# A nanobody against the Muldoonvirus valyl-tRNA synthetase modifier

The surface that the nanobody covered on the Muldoonvirus valyl-tRNA synthetase modifier was largely helical, with leucines set among acidic side chains and short loops at its edges. Structures and effects on binding were all computed, and none was measured.

Target sequence: MVKIVLGTILGLSLAMPATAKIYDPVMEENLKIARMFCVENSDCVNLLALELDDAYRKGKRLQGSDRPWNLNVNRQTKELTTLCDTAPNKQVCNVYRMKLLERFIEGLDGL

Starting nanobody: EVQLVESGGGTVQPGGSLRLSCEVSGTIFRRNPLGWDRQAPGKQRELVATISRGGSTYYADSVKGRFAISRDKDKNTVYLEMNNLKPEDTAVYYCDVKRPNIGLGTVSRSWGQGTQVTVSS

Here is the predicted structure of the unmutated complex.
């Protein structure tokens, strides 16, 4: 009886507050992707990471929606169609556009 | 037509709080990341906080946990809530619009005239 009570108290206090707030694997992935498109420019990395985060969170919010998966993807693809129309490097911009769509789909799929 | 109008600056004692506001034209507000930079006398302008169109936020290390950026789409306004202010926070604070130049790896910016924040004993 005494061992069960002590183990329960100790385990609960160590597991909850520190680990969840220090590490954000979603933002770390956003930063990793953003660095592919920014050359030694931390402002660029931070702004693109925030845009990727928006895409992921938008997908996540739609995870339980009434709309079928393929319609959610098609709508997001349509919203990104003009992203690169005025880009100074359309080829690089189109790679980034595909990363945004992938990030949205990862959110939509719960990954 | 791009207008960014900062307000809410002033003089406070160390440990005090201020809330800065920035009114932005509706199209610019909806389409762009927005943020706050600051410039102390004799120093280079530095980033303070950024908020994306979707509400994701980034903060400079020097202000994390003390400052909070938010946006109100009904008022086309970006806020910077500044708490536990320190003398090193003394600067002119600028609201800005940030546009990444995808493919070049750079960022274009536009900003307003600024609002003074002074933290003095």
């Amino acid at each position: 009886m005494v061992k069960i009570v002590l183990g329960t108290i100790l385990g609960l206090s160590l597991a909850m507050p520190a680990t969840a707030k220090i590490y954000d694997p979603v933002m770390e992935e956003n930063l990793k992707i953003a660095r592919m498109f920014c050359v030694e420019n931390s402002d660029c990395v931070n702004l693109l990471a925030l845009e990727l985060d928006d895409a992921y969170r938008k997908g996540k919010r739609l995870q339980g929606s009434d709309r079928p998966w393929n319609l959610n993807v098609n709508r997001q693809t349509k919203e990104l169609t003009t992203l690169c129309d005025t880009a100074p490097n359309k080829q690089v911009c189109n790679v980034y556009r595909m990363k945004l769509l992938e990030r949205f789909i990862e959110g939509l799929d719960g990954l | 037509e791009v207008q960014l109008v900062e307000s809410g600056g002033g003089t406070v004692q160390p440990g005090g709080s201020l809330r800065l506001s920035c009114e932005v034209s509706g199209t610019i507000f909806r389409r762009n990341p927005l943020g706050w930079d600051r410039q102390a006398p004799g120093k280079q302008r530095e980033l303070v906080a950024t908020i994306s169109r979707g509400g994701s936020t980034y903060y400079a290390d020097s202000v994390k946990g003390r400052f909070a950026i938010s946006r109100d789409k009904d008022k086309n306004t970006v806020y910077l809530e500044m708490n536990n202010l320190k003398p090193e926070d003394t600067a002119v604070y600028y609201c800005d619009v940030k546009r990444p130049n995808i493919g070049l790896g750079t960022v274009s910016r536009s900003w307003g005239q600024g609002t003074q924040v002074t933290v003095s004993s």

Residues were numbered sequentially along each chain, without an antibody numbering scheme. Each round made substitutions in the nanobody and compared the result with the template, the best design up to that point.

## CDR2 and the acidic helical face

The first round made the substitution S56->N. The binder's serine had rested against target L50 and D53 and formed hydrogen bonds with D53 and D54. Carrying S56->N, the binder was essentially unchanged in predicted binding, and the template stood. Asparagine kept the bond to D53 and reached target R57, but gave up L50 and D54, while binder S52 also lost touch with L50. Gains and losses may have cancelled.

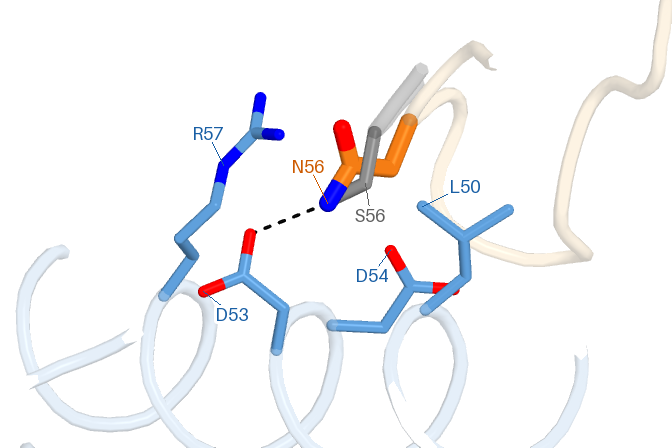
S56->N beside target L50, D53, D54 and R57, with the old side chain in gray, the new one in orange and target residues in blue. The close-ups each come from a single predicted structure, whose polar contacts are dashed; the text goes by what most predictions agree on, which may be fewer bonds.

Round 2 combined S56->Q, at the same serine, with K98->Y in CDR3, where the lysine had lain against target L47. Adding the pair was expected to weaken binding, and it was set aside. Glutamine hydrogen-bonded to target D53 and leaned on R57, while tyrosine still touched L47. These contacts offered no clear explanation, and this round alone could not separate the two substitutions.

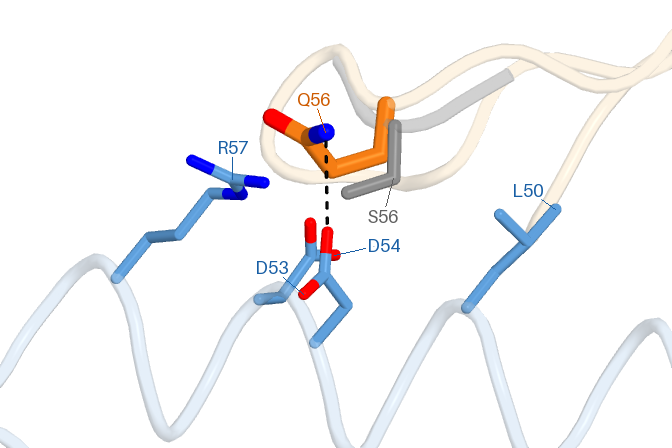
S56->Q with target L50, D53, D54 and R57.

Round 3 tested G54->D, replacing a glycine that had formed a backbone hydrogen bond with target D54. Predicted binding went down, and the glycine stayed. The backbone bond survived, but the new carboxylate sat against the target's own. Repulsion probably contributed, as may the mere presence of a side chain at so close an approach.

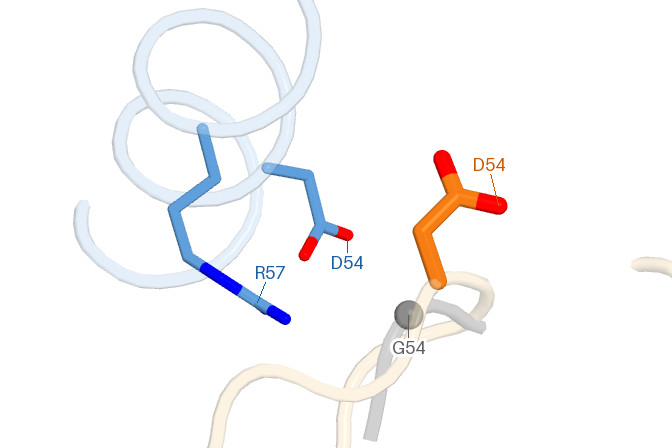
G54->D near target D54 and R57.

In round 4, T50->Y replaced a threonine that had touched target L50. The substitution appeared detrimental to modelled binding and was dropped. Tyrosine met target L47 instead of L50, and binder K98 gained a salt bridge with target D43. The ring may have been too large to preserve the close fit against L50.

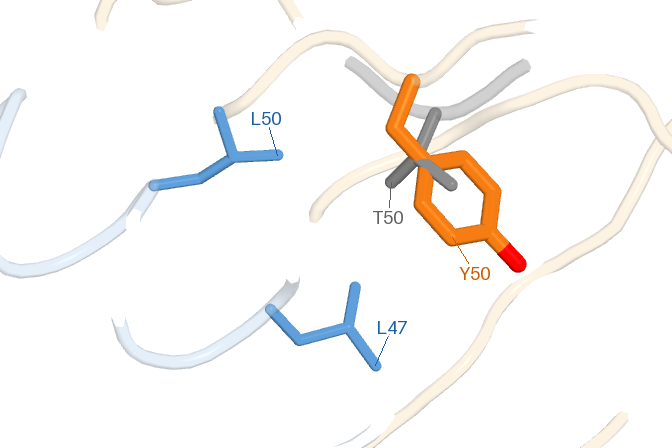
T50->Y beside target L47 and L50.

Round 5 introduced R53->G, removing an arginine that had formed a salt bridge with target E51. The change was predicted to be binding-neutral, so the template was retained. Glycine only grazed target D54. The bridge apparently contributed little, as is common for exposed ion pairs that must compete with water.

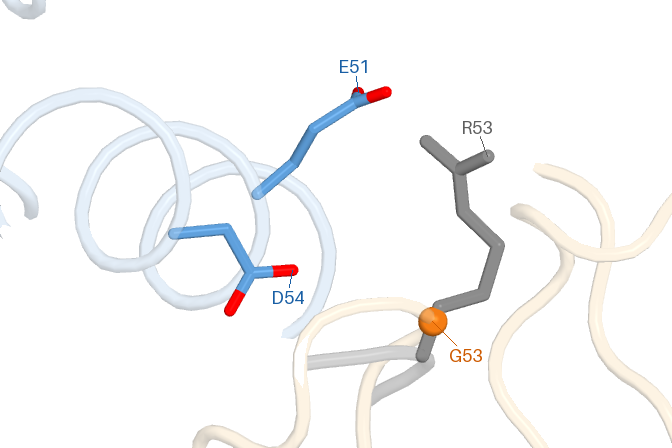
R53->G with target E51 and D54.

## The leucine patch and its borders

Round 6 made P100->R in CDR3, where the proline had rested on target L48. With this substitution the binder's predicted binding was about that of the template, which remained in place. Arginine lay across target L47, L48 and E51 and formed a salt bridge with E51. The added contacts may only have offset the loss of proline's rigidity.

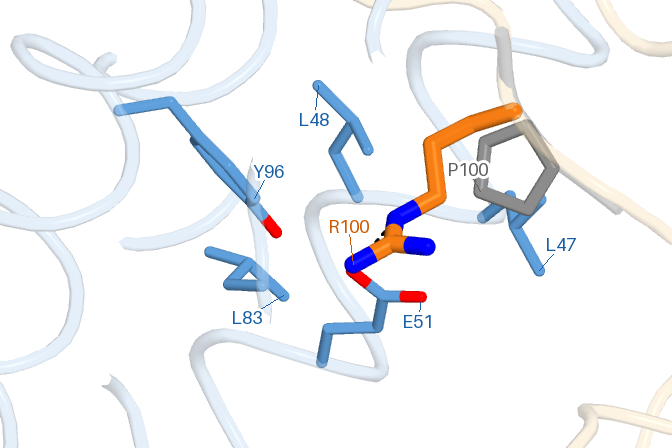
P100->R among target L47, L48, E51, L83 and Y96.

Round 7 tested Y58->W at a CDR2 tyrosine that had covered target N46 and L50. Adding the tryptophan was expected to make little difference to binding, and it was not adopted. It covered the same residues, while binder L47 and K98 both picked up contacts with target D43, the latter a salt bridge. Either aromatic ring seemed adequate for this patch.

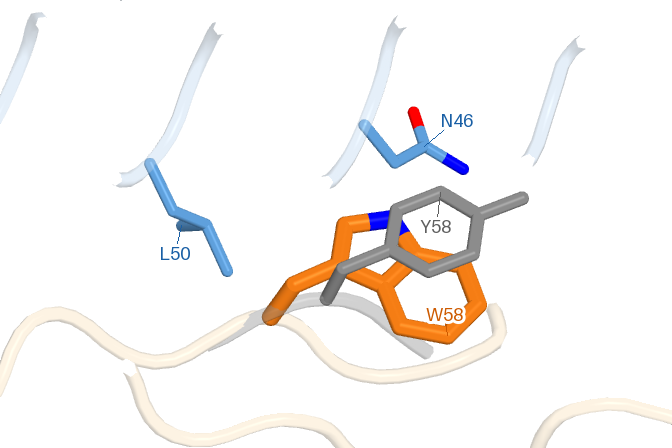
Y58->W against target N46 and L50.

In round 8, G105->L replaced a CDR3 glycine whose backbone had hydrogen-bonded to target N41. Computed binding fell, and the substitution was discarded. Leucine preserved that bond and added a contact with target F37, so the contacts did not explain the decline. The loop may have needed a backbone shape that glycine adopts more easily.

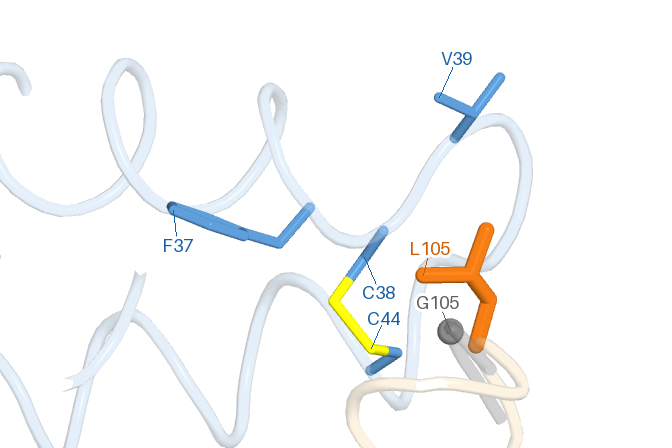
G105->L near target F37, C38, V39 and C44.

Round 9 returned to the glycine whose backbone bonded to target D54, this time with G54->F. The substitution appeared harmful to predicted binding and was not kept. The ring pressed against target D54, and the backbone hydrogen bond disappeared. Since an acidic and an aromatic residue had both done worse than glycine, limited room or backbone geometry was a likelier common cause than charge.

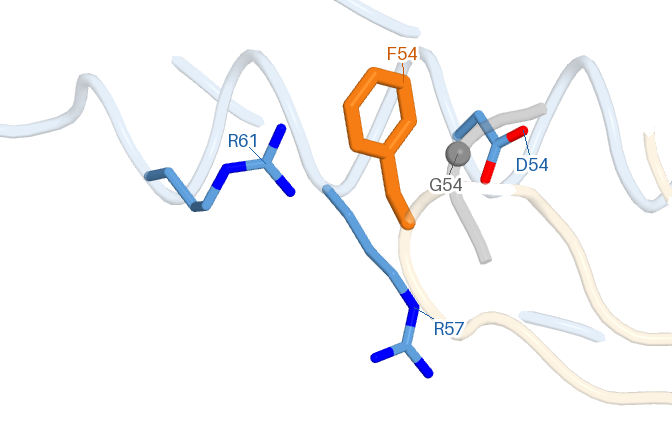
G54->F beside target D54, R57 and R61.

Round 10 made R109->S, where the arginine had lain against target D43 and formed a salt bridge with it. The exchange was neutral for predicted binding, leaving the template as it was. Serine made no consistent contact with the target, which suggested that this bridge, like that of binder R53, was dispensable.

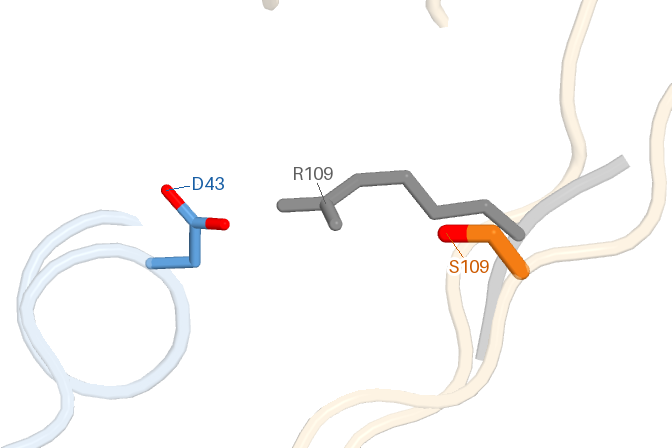
R109->S with target D43.

Round 11 introduced G103->F at a CDR3 glycine that had only brushed target N89 and V92. Carrying the phenylalanine, the binder was impaired in predicted binding, and the template was kept. The new residue could not be placed reliably, so its contacts were unknown. Crowding of the loop against the target was a possible but unconfirmed cause.

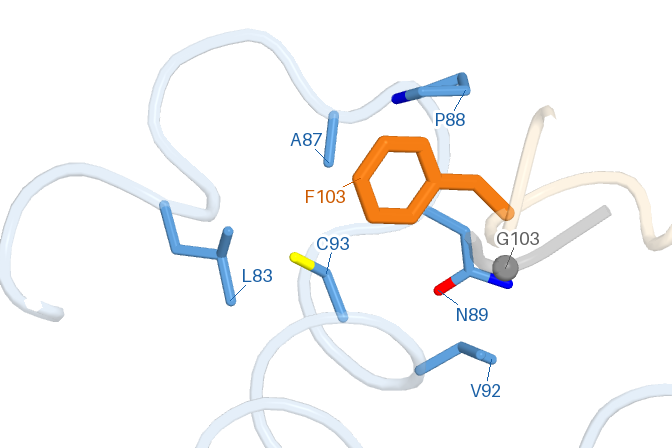
G103->F in the region of target L83, A87, P88, N89, V92 and C93.

## The polar rim and the hydrophobic pocket

Round 12 tested S56->Q alone, replacing the serine that had touched target L50 and bonded to D53 and D54. Adding it was expected to tighten binding, and this design became the template. Glutamine hydrogen-bonded to target D53 and lay along D53, D54 and R57. Its extra length probably let it span this charged rim more fully than asparagine, which had missed D54. The result also implicated K98->Y in the decline of round 2, perhaps because a positive charge was lost near an acidic surface.

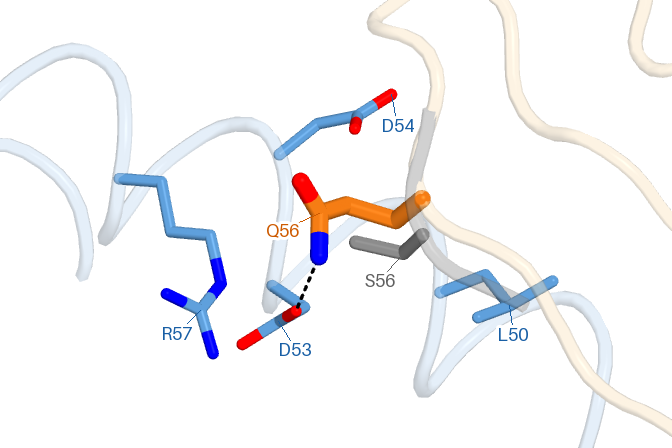
S56->Q as a single substitution, with target L50, D53, D54 and R57.

Round 13 made I102->Y in CDR3. The isoleucine had sat in a hydrophobic pocket formed by target L48, V92, C93 and Y96. Predicted binding rose, and the tyrosine joined Q56 in the template. It kept the contacts with target C93 and Y96, reached L83 and E51, and hydrogen-bonded to E51, while its backbone bonded to that of target N89. Tyrosine plausibly suited a pocket with nonpolar walls and an acidic edge because it offered both a ring and a hydroxyl.

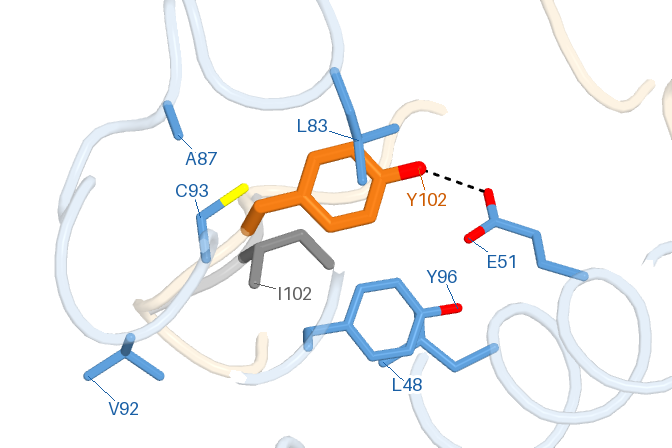
I102->Y among target L48, E51, L83, A87, V92, C93 and Y96.

In round 14, Y102->L replaced that tyrosine, with its hydrogen bonds to target E51 and N89 and its contacts with L83, C93 and Y96. The change appeared unfavorable to modelled binding, so the tyrosine stayed. Leucine touched target F37, L48, C93 and Y96 but made neither hydrogen bond. Binder R53 gained a backbone bond to target D54, and binder L104 lost contact with target P88. Both aliphatic residues had now trailed tyrosine, suggesting that hydrophobic contact alone did not make full use of the pocket.

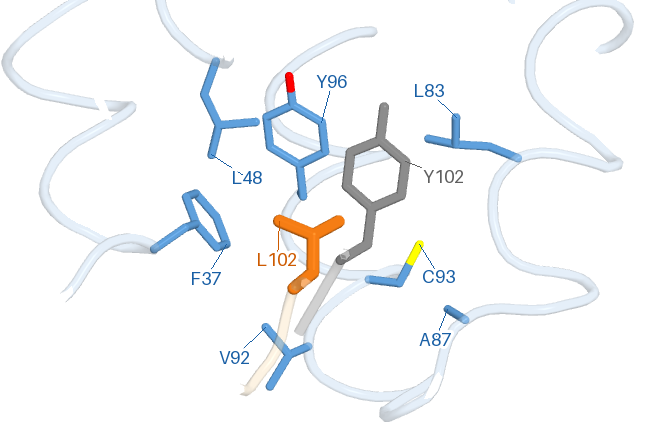
Y102->L among target F37, L48, L83, A87, V92, C93 and Y96.

## The central helix and the P88 loop

Round 15 paired P33->I in CDR1 with R109->K in CDR3. The proline had rested on target L47, and the arginine had formed a salt bridge with target D43. Together they were a predicted gain for binding, and both entered the template. Isoleucine extended from target L47 to E51 and lysine preserved the bridge, although binder Q56 no longer lay against target D54. Broader coverage of the helix may have helped, but neither substitution was tested alone, so the gain belonged to the pair.

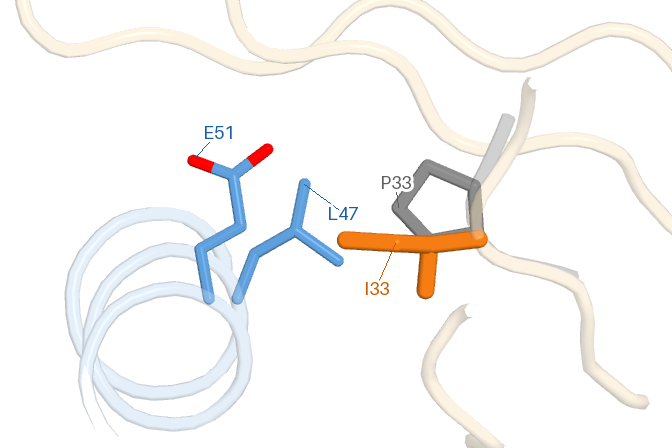
P33->I beside target L47 and E51.

Round 16 combined G55->M with L104->T. The glycine had scarcely reached target D54, and the leucine had rested on target P88. Carrying both, the binder was weaker in predicted binding, and neither was retained. Methionine also made only glancing contact with D54, and threonine still touched P88. The contacts did not account for the decline, which could have reflected a stiffer CDR2 turn, a less hydrophobic partner for P88, or both.

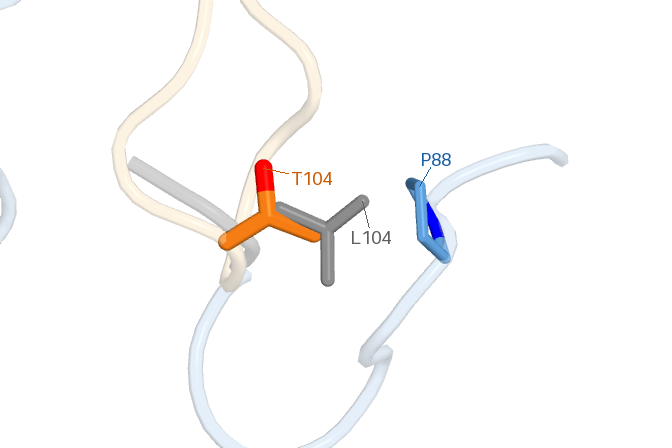
L104->T against target P88.

Round 17 joined T50->V to G103->D. The threonine had touched target L50, and the glycine had skimmed target N89, V92 and C93. Adding the pair was expected to make binding far weaker, and the template stood. Valine contacted target L47 and L50. Aspartate pressed against target P88, N89 and V92 and hydrogen-bonded to the N89 backbone, while binder L104 lost P88. A side chain at 103 may have displaced the loop, which would fit the phenylalanine result, but the valine could not be excluded as a cause.

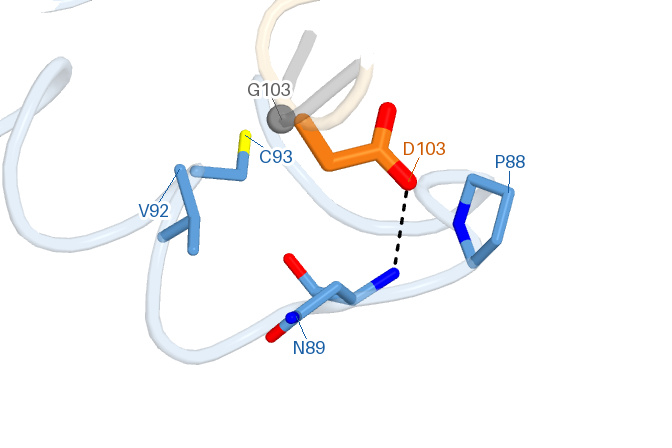
G103->D with target P88, N89, V92 and C93.

## The assembled interface

The best design was the template from round 15, carrying P33->I, S56->Q, I102->Y and R109->K. Its predicted binding was far better than that of the starting nanobody, and its interface was modelled with confidence.

Final nanobody: EVQLVESGGGTVQPGGSLRLSCEVSGTIFRRNILGWDRQAPGKQRELVATISRGGQTYYADSVKGRFAISRDKDKNTVYLEMNNLKPEDTAVYYCDVKRPNYGLGTVSKSWGQGTQVTVSS

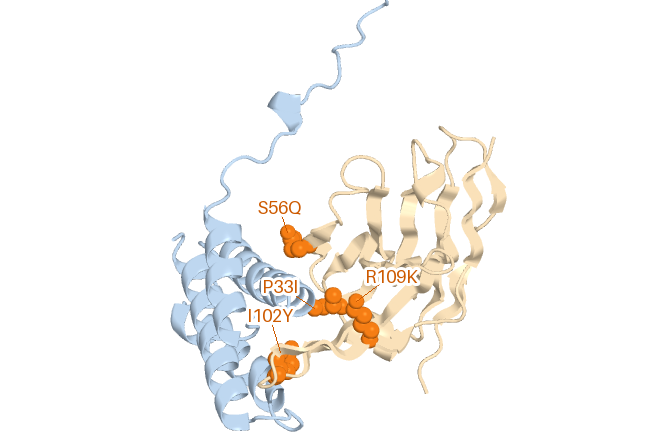
The final complex, with the target in pale blue, the binder in pale orange and side chains that differ from the start as orange spheres.

The predictions favored a binder that covered the target's leucines and met the surrounding charges with polar groups of suitable reach. Binder I33, K98, P100 and V107 gathered around target L47, while T50, S52 and Y58 covered target L50 and L104 rested on target P88. The clearest individual preferences were for tyrosine at 102, filling the pocket and bonding to target E51, and for the long, neutral glutamine at 56. In the final model that glutamine lay along target D53 and R57, with its hydrogen bond going to R57. Isoleucine at 33 and lysine at 109 were favored as a pair, and position 58 accepted either tyrosine or tryptophan.

Salt bridges from binder positions 53, 100 and 109 made little predicted difference, and extra contacts did not reliably help. The predictions argued against tyrosine at 50 and probably at 98, and against exchanging the tyrosine at 102 for an aliphatic residue. They also favored keeping glycine at 54, 103 and 105, where the binder's loops ran close to the target and every design that added a side chain was predicted to bind more weakly.